The target is the thiol:disulfide interchange protein DsbA: MKKIWLALAGMVLAFSASAAQISDGKQYITLDKPVAGEPQVLEFFSFYCPHCYQFEEVLHVSDNVKKKLPKGTKMTKYHVEFLGPLGKELTQAWAVAMALGVEDKVTVPLFEAVQKTQTVQSAADIRKVFVDAGVKGEDYDAAWNSFVVKSLVAQQEKAAADLQLQGVPAMFVNGKYQINPQGMDTSSMDVFVQQYADTVKYLVDKK

The starting design was a 70-residue minibinder: MASVLVRALKKLTPEQQKQYLEILKEILAKKNAPTPKDYWEEFQKNKDFYKEILSPEEFEELKEEIKRMQ

This is the structural model for those sequences.
Amino acid sequence: MKKIWLALAGMVLAFSASAAQISDGKQYITLDKPVAGEPQVLEFFSFYCPHCYQFEEVLHVSDNVKKKLPKGTKMTKYHVEFLGPLGKELTQAWAVAMALGVEDKVTVPLFEAVQKTQTVQSAADIRKVFVDAGVKGEDYDAAWNSFVVKSLVAQQEKAAADLQLQGVPAMFVNGKYQINPQGMDTSSMDVFVQQYADTVKYLVDKK
Amino acid sequence: MASVLVRALKKLTPEQQKQYLEILKEILAKKNAPTPKDYWEEFQKNKDFYKEILSPEEFEELKEEIKRMQ
Repeated sequence: MKKIWLALAGMVLAFSASAAQISDGKQYITLDKPVAGEPQVLEFFSFYCPHCYQFEEVLHVSDNVKKKLPKGTKMTKYHVEFLGPLGKELTQAWAVAMALGVEDKVTVPLFEAVQKTQTVQSAADIRKVFVDAGVKGEDYDAAWNSFVVKSLVAQQEKAAADLQLQGVPAMFVNGKYQINPQGMDTSSMDVFVQQYADTVKYLVDKK
Repeated sequence: MASVLVRALKKLTPEQQKQYLEILKEILAKKNAPTPKDYWEEFQKNKDFYKEILSPEEFEELKEEIKRMQ
């Protein structure tokens, strides 16, 4: 009797420990108008966006989400044009970063150049940030003028329009769900970010 | 804009983290993109928090950064 009771108690605790209370209208919102053909995990940001900078440098939201997802799950970041005087130029520069696969090299330097040192005043200043980060200027220039980058700019603009994007940072799953930071546990930064990442994983698994 | 704030946010106590995250949730809850006015109103509403976590010089720098958004 006692041995059987302890085994049943252990089994119940194991099942209870895996339960998460992630629900529609709390940690995420189901979109009224789902959009087919969007990247599976899609984040929108701007280098001008103060909270996007905090998501990157303080909370590390994208990195924590990536750690929770199955290997090979593609996370996509799109830049938006509606913030700051160089919003369009930064969207094209981000397309260059995607085309060259140098997002990890330039993300922090671009945030710092735009918001910390405020040294980005022209398209040429954006280019300098890439070169200083180790991107060959010739590769940057060829990509900047390429049809691949024009296509990537159009993809970023279309996704923002189709999803009716109104603010950044924002994250969408399968063009159906939007992460709702307002519904997250605020007891600490780690708890907030882990719940954010758990919500993304839940939605990816939900399909 | 958030440059001085990024350094301070990395050093918050647990209670300060909770307060920061409540501020973050409020600004992110807006249905439309936060406007320059929304950032200014959030700053004004939460001045005491920003004065607590920033030096007087850093506080004035943050204020000027938000003004430049306008």

The site on DsbA combines a helical stretch from P50 to L59, rich in aromatic side chains, with a patch running from P181 to F192. Around these lie the target's F82 and L83, its Q166 to P169 loop, and its polar Q115, K116 and Q118. All structures and effects on binding here are computer predictions, not measurements. Each trial edited the best binder so far, called the reference.

Trial 1 made L28F in the binder's second helix, where leucine lay against target F55, P169 and P181. The variant was predicted to bind better and became the reference. Phenylalanine kept those partners and added target Q182, perhaps because a flat ring suits a surface of aromatic and proline rings. The pose also shifted, so the benefit may not have been purely local.

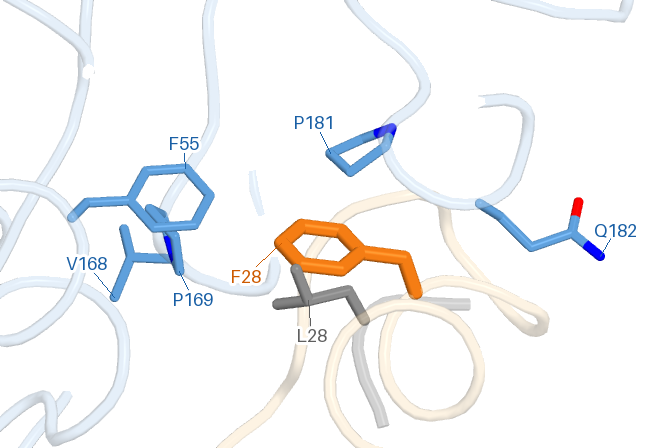
L28F, with the old side chain in gray, the new one in orange, and target F55, V168, P169, P181 and Q182 in blue. In every panel, a dashed line is a polar contact in that particular model; only those that persist from model to model count as bonds in the text.

Trial 2 combined N32P/A33K/P34N/E65D. In the binder's loop, N32 had touched target I29 and Q178, A33 target G167, and P34 target V168 and P169. In its fourth helix, E65 had met target Q115. Carrying these edits, the binder was expected to attach more firmly, and all four were kept. N34 settled against target F82 and L83 and hydrogen-bonded to the V168 backbone, while binder D65 bonded to target Q118. The new P32 and K33 only grazed the target. The hydrogen bonds plausibly helped, but no edit was tested alone.

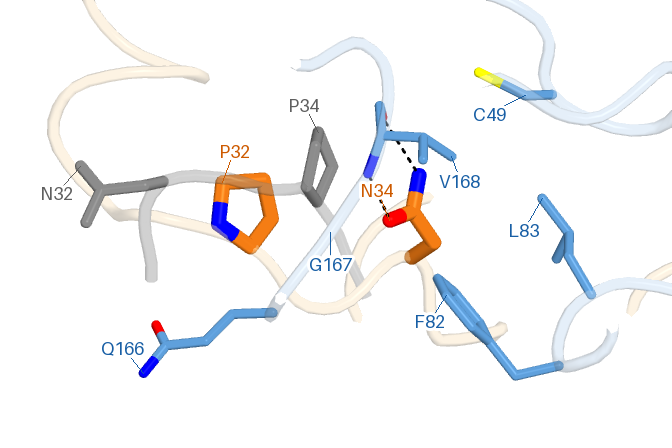
P34N and N32P near target F82, L83, Q166, G167 and V168, with the old binder laid onto the new pose.

Trial 3 tried K25Q, at a second-helix lysine resting on target Q182 and T186. The modelled association seemed to hold, and the reference stayed. Glutamine hydrogen-bonded to the target backbone at P181, Q182 and M184, but binder E22 lost its bond to target T186, and binder A29 its packing against target Q182. The gains and losses may have cancelled.

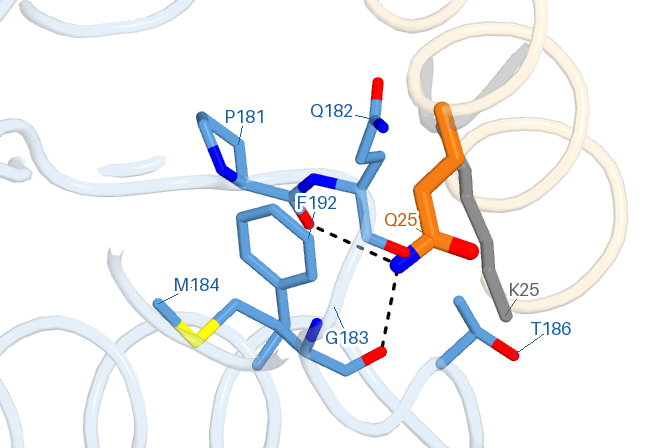
K25Q beside target P181, Q182, M184 and T186.

Trial 4 made V6I in the first helix, where valine touched target Y53 and V58. Predicted affinity came out about even with the reference, so valine stayed. Isoleucine also reached target Q54, suggesting room for an extra methyl group but little reward for it.

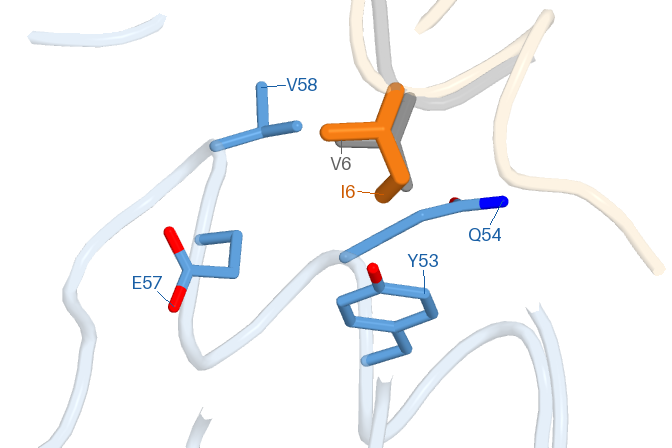
V6I with target Y53, Q54, E57 and V58.

Trial 5, E22Q, took the charge off a second-helix glutamate that lay against target T186 and hydrogen-bonded to it. The edit left computed affinity much as it was and was not kept. Glutamine only brushed T186, while binder L12 and K18 picked up target M189 and S187, respectively. Either the old bond was worth little or these contacts made up for it.

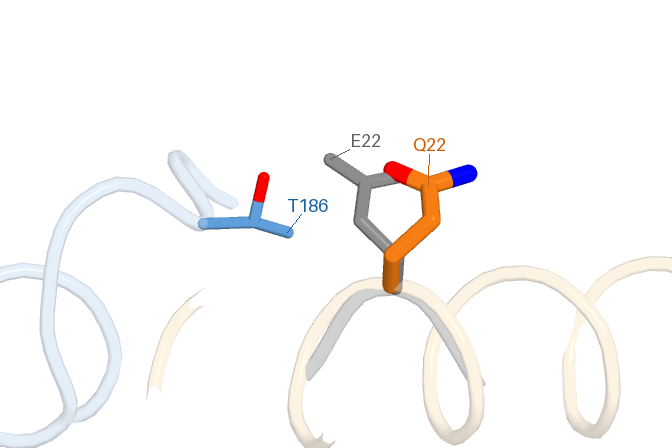
E22Q next to target T186.

Trial 6 paired S3G/D38E. Binder S3, in the first helix, had leaned on target K116, while binder D38, in the third, had no lasting target contact. The prediction was better binding, and this became the reference. Glycine only skimmed target Y53, Q115 and K116, and the new glutamate stayed off the interface. The contacts do not explain the gain.

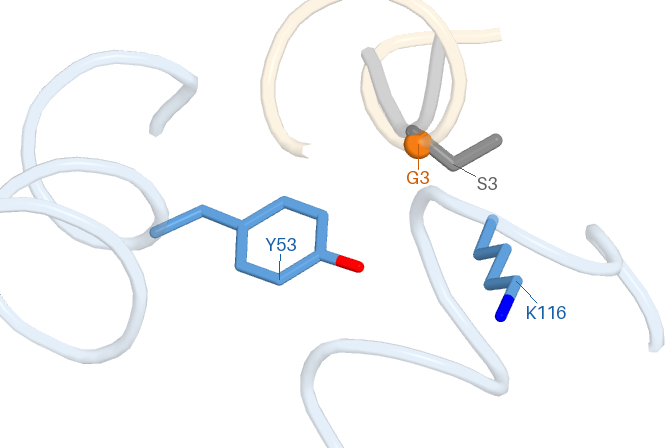
S3G with target Y53 and K116.

Trial 7 introduced L12I/L21M/A29E/D65A. Binder L12 had grazed target M189, and L21 had nestled among target T186, S188, M189 and F192. Binder A29 had touched target Q182 and bonded to it through its own backbone, and D65 had bonded to target Q118. With these edits the binder was expected to attach less firmly, and they were dropped. I12 made closer contact with target M189, but M21 lost target S188, and both hydrogen bonds disappeared. Any of those losses could have contributed.

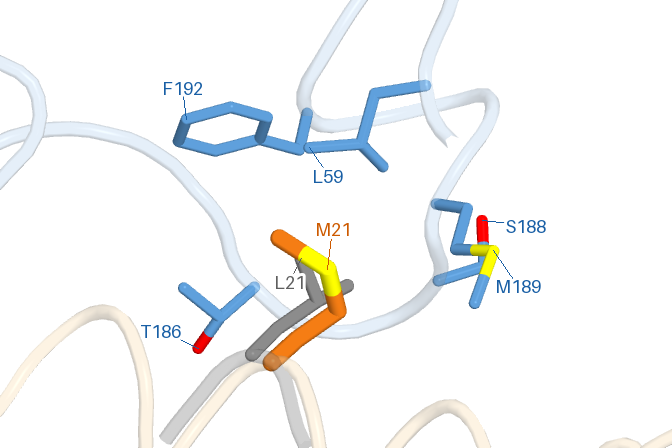
L21M among target L59, T186, S188, M189 and F192.

Trial 8 changed that same second-helix leucine alone, with L21P. The modelled association deteriorated sharply. Proline made a backbone hydrogen bond to target T186 but none of leucine's packing, and neighboring binder Y20 lost target Q54 and M189. Proline lacks the amide hydrogen that a helix relies on, so it probably disturbed the helix as well as removing a hydrophobic anchor.

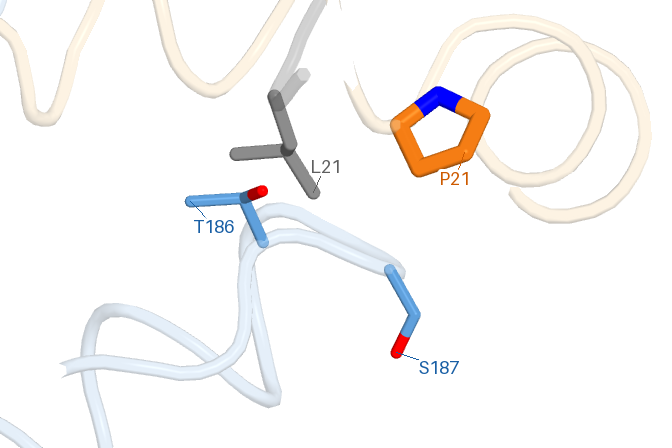
L21P near target T186 and S187, with the old binder laid onto the new pose.

Trial 9, L21F, offered an aromatic ring to leucine's spot beside target M189 and F192. Its predicted affinity came out far behind the reference. The binder could not be placed reliably, leaving no new contacts to interpret. Hydrophobic character alone seems insufficient here, and the spot may need leucine's size and shape.

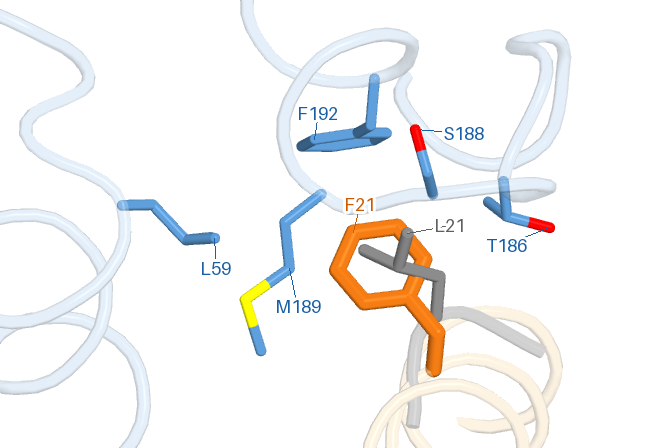
L21F with target L59, T186, S188, M189 and F192.

Trial 10 put two arginines in the second helix with Q17R/K25R. Binder Q17 had rested on target M189 and hydrogen-bonded to its backbone, while K25 had lain along target Q182 and T186. The pair greatly weakened computed affinity, and no dependable pose emerged. Arginine's bulky charged tip may fit poorly at either position, but the two effects cannot be separated.

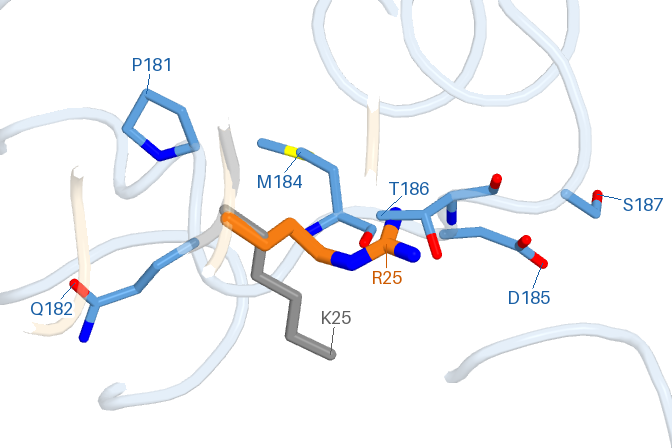
K25R near target P181, Q182, M184 and T186, with the variant laid onto the earlier design's pose.

Trial 11 made L24Y, at a second-helix leucine touching target H51. Predicted binding was far worse than the reference. Tyrosine kept H51 and reached target F55, P181 and F192, yet binder F28 lost target F55 and binder N34 lost target F82. The larger side chain probably competed for space that its neighbor was already using well, and may have put a hydroxyl in nonpolar surroundings.

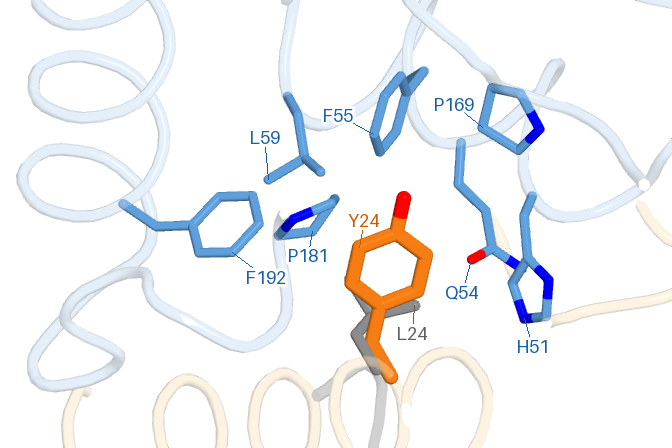
L24Y among target H51, F55, P169, P181 and F192.

Trial 12 combined L5Q/A29G/N34D/D65E. Binder L5 had brushed target Q54, A29 and D65 had bonded to target Q182 and Q118, and N34 had engaged target F82, L83 and V168. This binder was expected to attach far less firmly. Q5 and E65 behaved much like their predecessors, but G29 scarcely met the target and D34 had no stable contact. Aspartate cannot donate a side-chain hydrogen bond as asparagine can, which may have released the loop, though the glycine could also account for the decline.

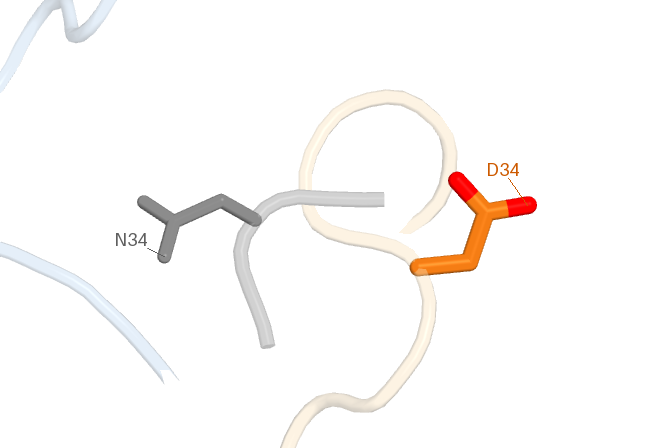
N34D, with the old binder laid onto the new pose and no target residue close enough to draw.

Trial 13 tried L21I/N34M/Y39E/D65E. Binder Y39, in the third helix, had rested on target P50, while the other three had met the target's T186 to F192 patch, V168 region and Q118. The modelled association deteriorated greatly. I21 lost target S188, M34 and E39 made no lasting contacts, and binder M69 also slipped off target P50, although E65 kept the bond to target Q118. Loosening several parts of the interface together is a likely explanation.

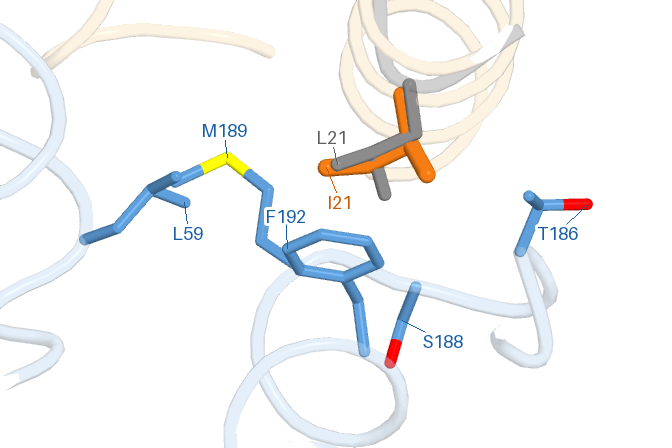
L21I with target L59, T186, S188, M189 and F192.

Trial 14 tested A29G alone, removing the methyl group from the second-helix alanine beside target Q182. Its computed affinity came out far behind the reference. Glycine lost the backbone hydrogen bond and nearly all contact with Q182, and binder N34 lost target F82. Added flexibility may have unsettled the helix and the loop after it. This edit could have been enough to sink trial 12, so that result says little about N34D.

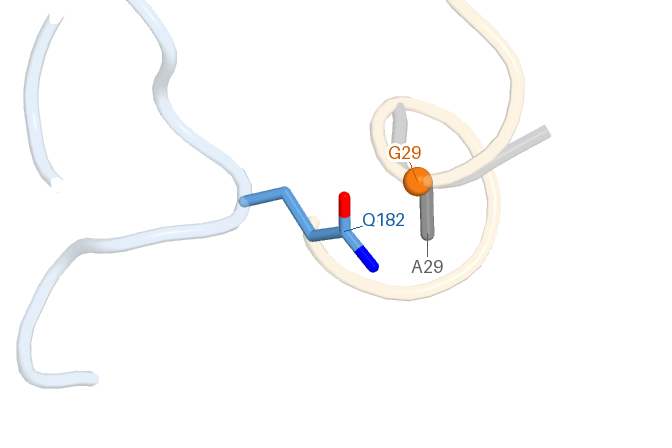
A29G beside target Q182.

Trial 15 made G3L/V6M/L9Y/Y20S. Binder G3 had hardly touched the target, but V6 and L9 had together covered target Y53, Q54 and V58. Binder Y20 had bridged target Q54 and M189, hydrogen-bonding to the former. The set severely weakened predicted affinity and gave no trustworthy pose. Larger first-helix side chains may have crowded the target, while serine was probably too short to replace the tyrosine bridge.

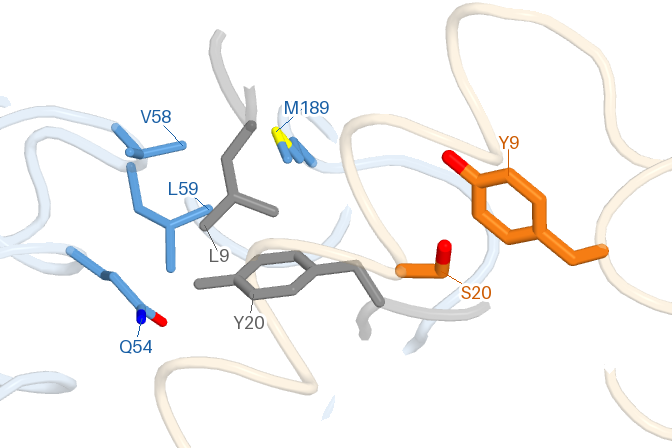
Y20S and L9Y near target Q54, V58, L59 and M189, with the variant laid onto the earlier design's pose.

Trial 16 combined K18R/K25R/F28A/D65A. Binder K18 had skimmed target T186 and S187, K25 had touched target Q182 and T186, F28 had covered target F55, P169 and P181, and D65 had bonded to target Q118. The prediction was far worse binding, with no reliable placement. Losing the phenylalanine ring is a plausible cause, but K25R was also present when trial 10 lost its pose, and neither edit was isolated.

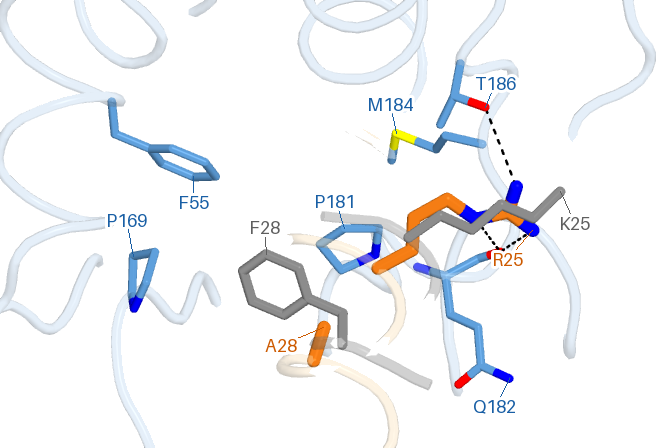
K25R and F28A with target F55, P169, P181, Q182, M184 and T186.

The best design overall came from trial 6. It carried S3G/L28F/N32P/A33K/P34N/D38E/E65D and was predicted to bind far better than the start.

Its sequence: MAGVLVRALKKLTPEQQKQYLEILKEIFAKKPKNTPKEYWEEFQKNKDFYKEILSPEEFEELKEDIKRMQ

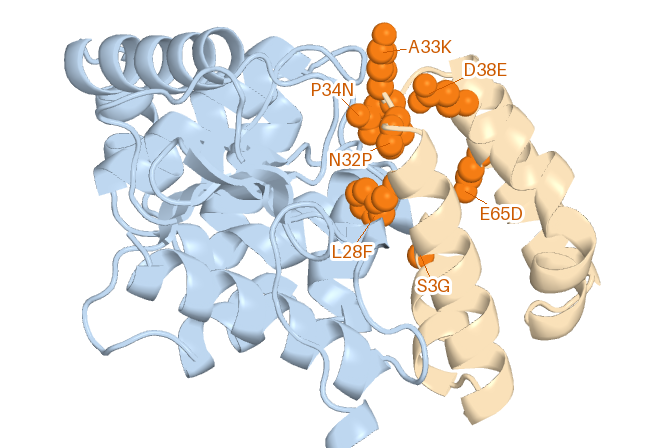
The final complex, with the target in pale blue, the binder in pale orange, and side chains that differ from the start as orange spheres.

Against DsbA, the predictions favor a binder whose second helix presents closely fitted hydrophobic side chains. That means phenylalanine at 28 against target F55, P169 and P181, leucine at 21 against target M189 and F192, leucine at 24 by target H51, and alanine at 29 by target Q182. Single edits support each of these choices.

With less certainty, since the evidence comes mostly from combined edits, they favor aliphatic residues at binder 6 and 9 over target V58, and tyrosines at 20 and 39 against target Q54 and P50. The favored design also places hydrogen-bonding side chains around this core: glutamine at 17 and asparagine at 34 for the target backbone, and aspartate at 65 for target Q118. Binder positions 6, 22 and 25 accepted modest substitutions without predicted gain.

The predictions argue against proline at binder 21, glycine at 29, and the aromatic rings tried at 21 and 24, and suggest caution with arginine at 25. Reaching more of the target was not enough in itself, especially when neighboring residues lost their own contacts in the process.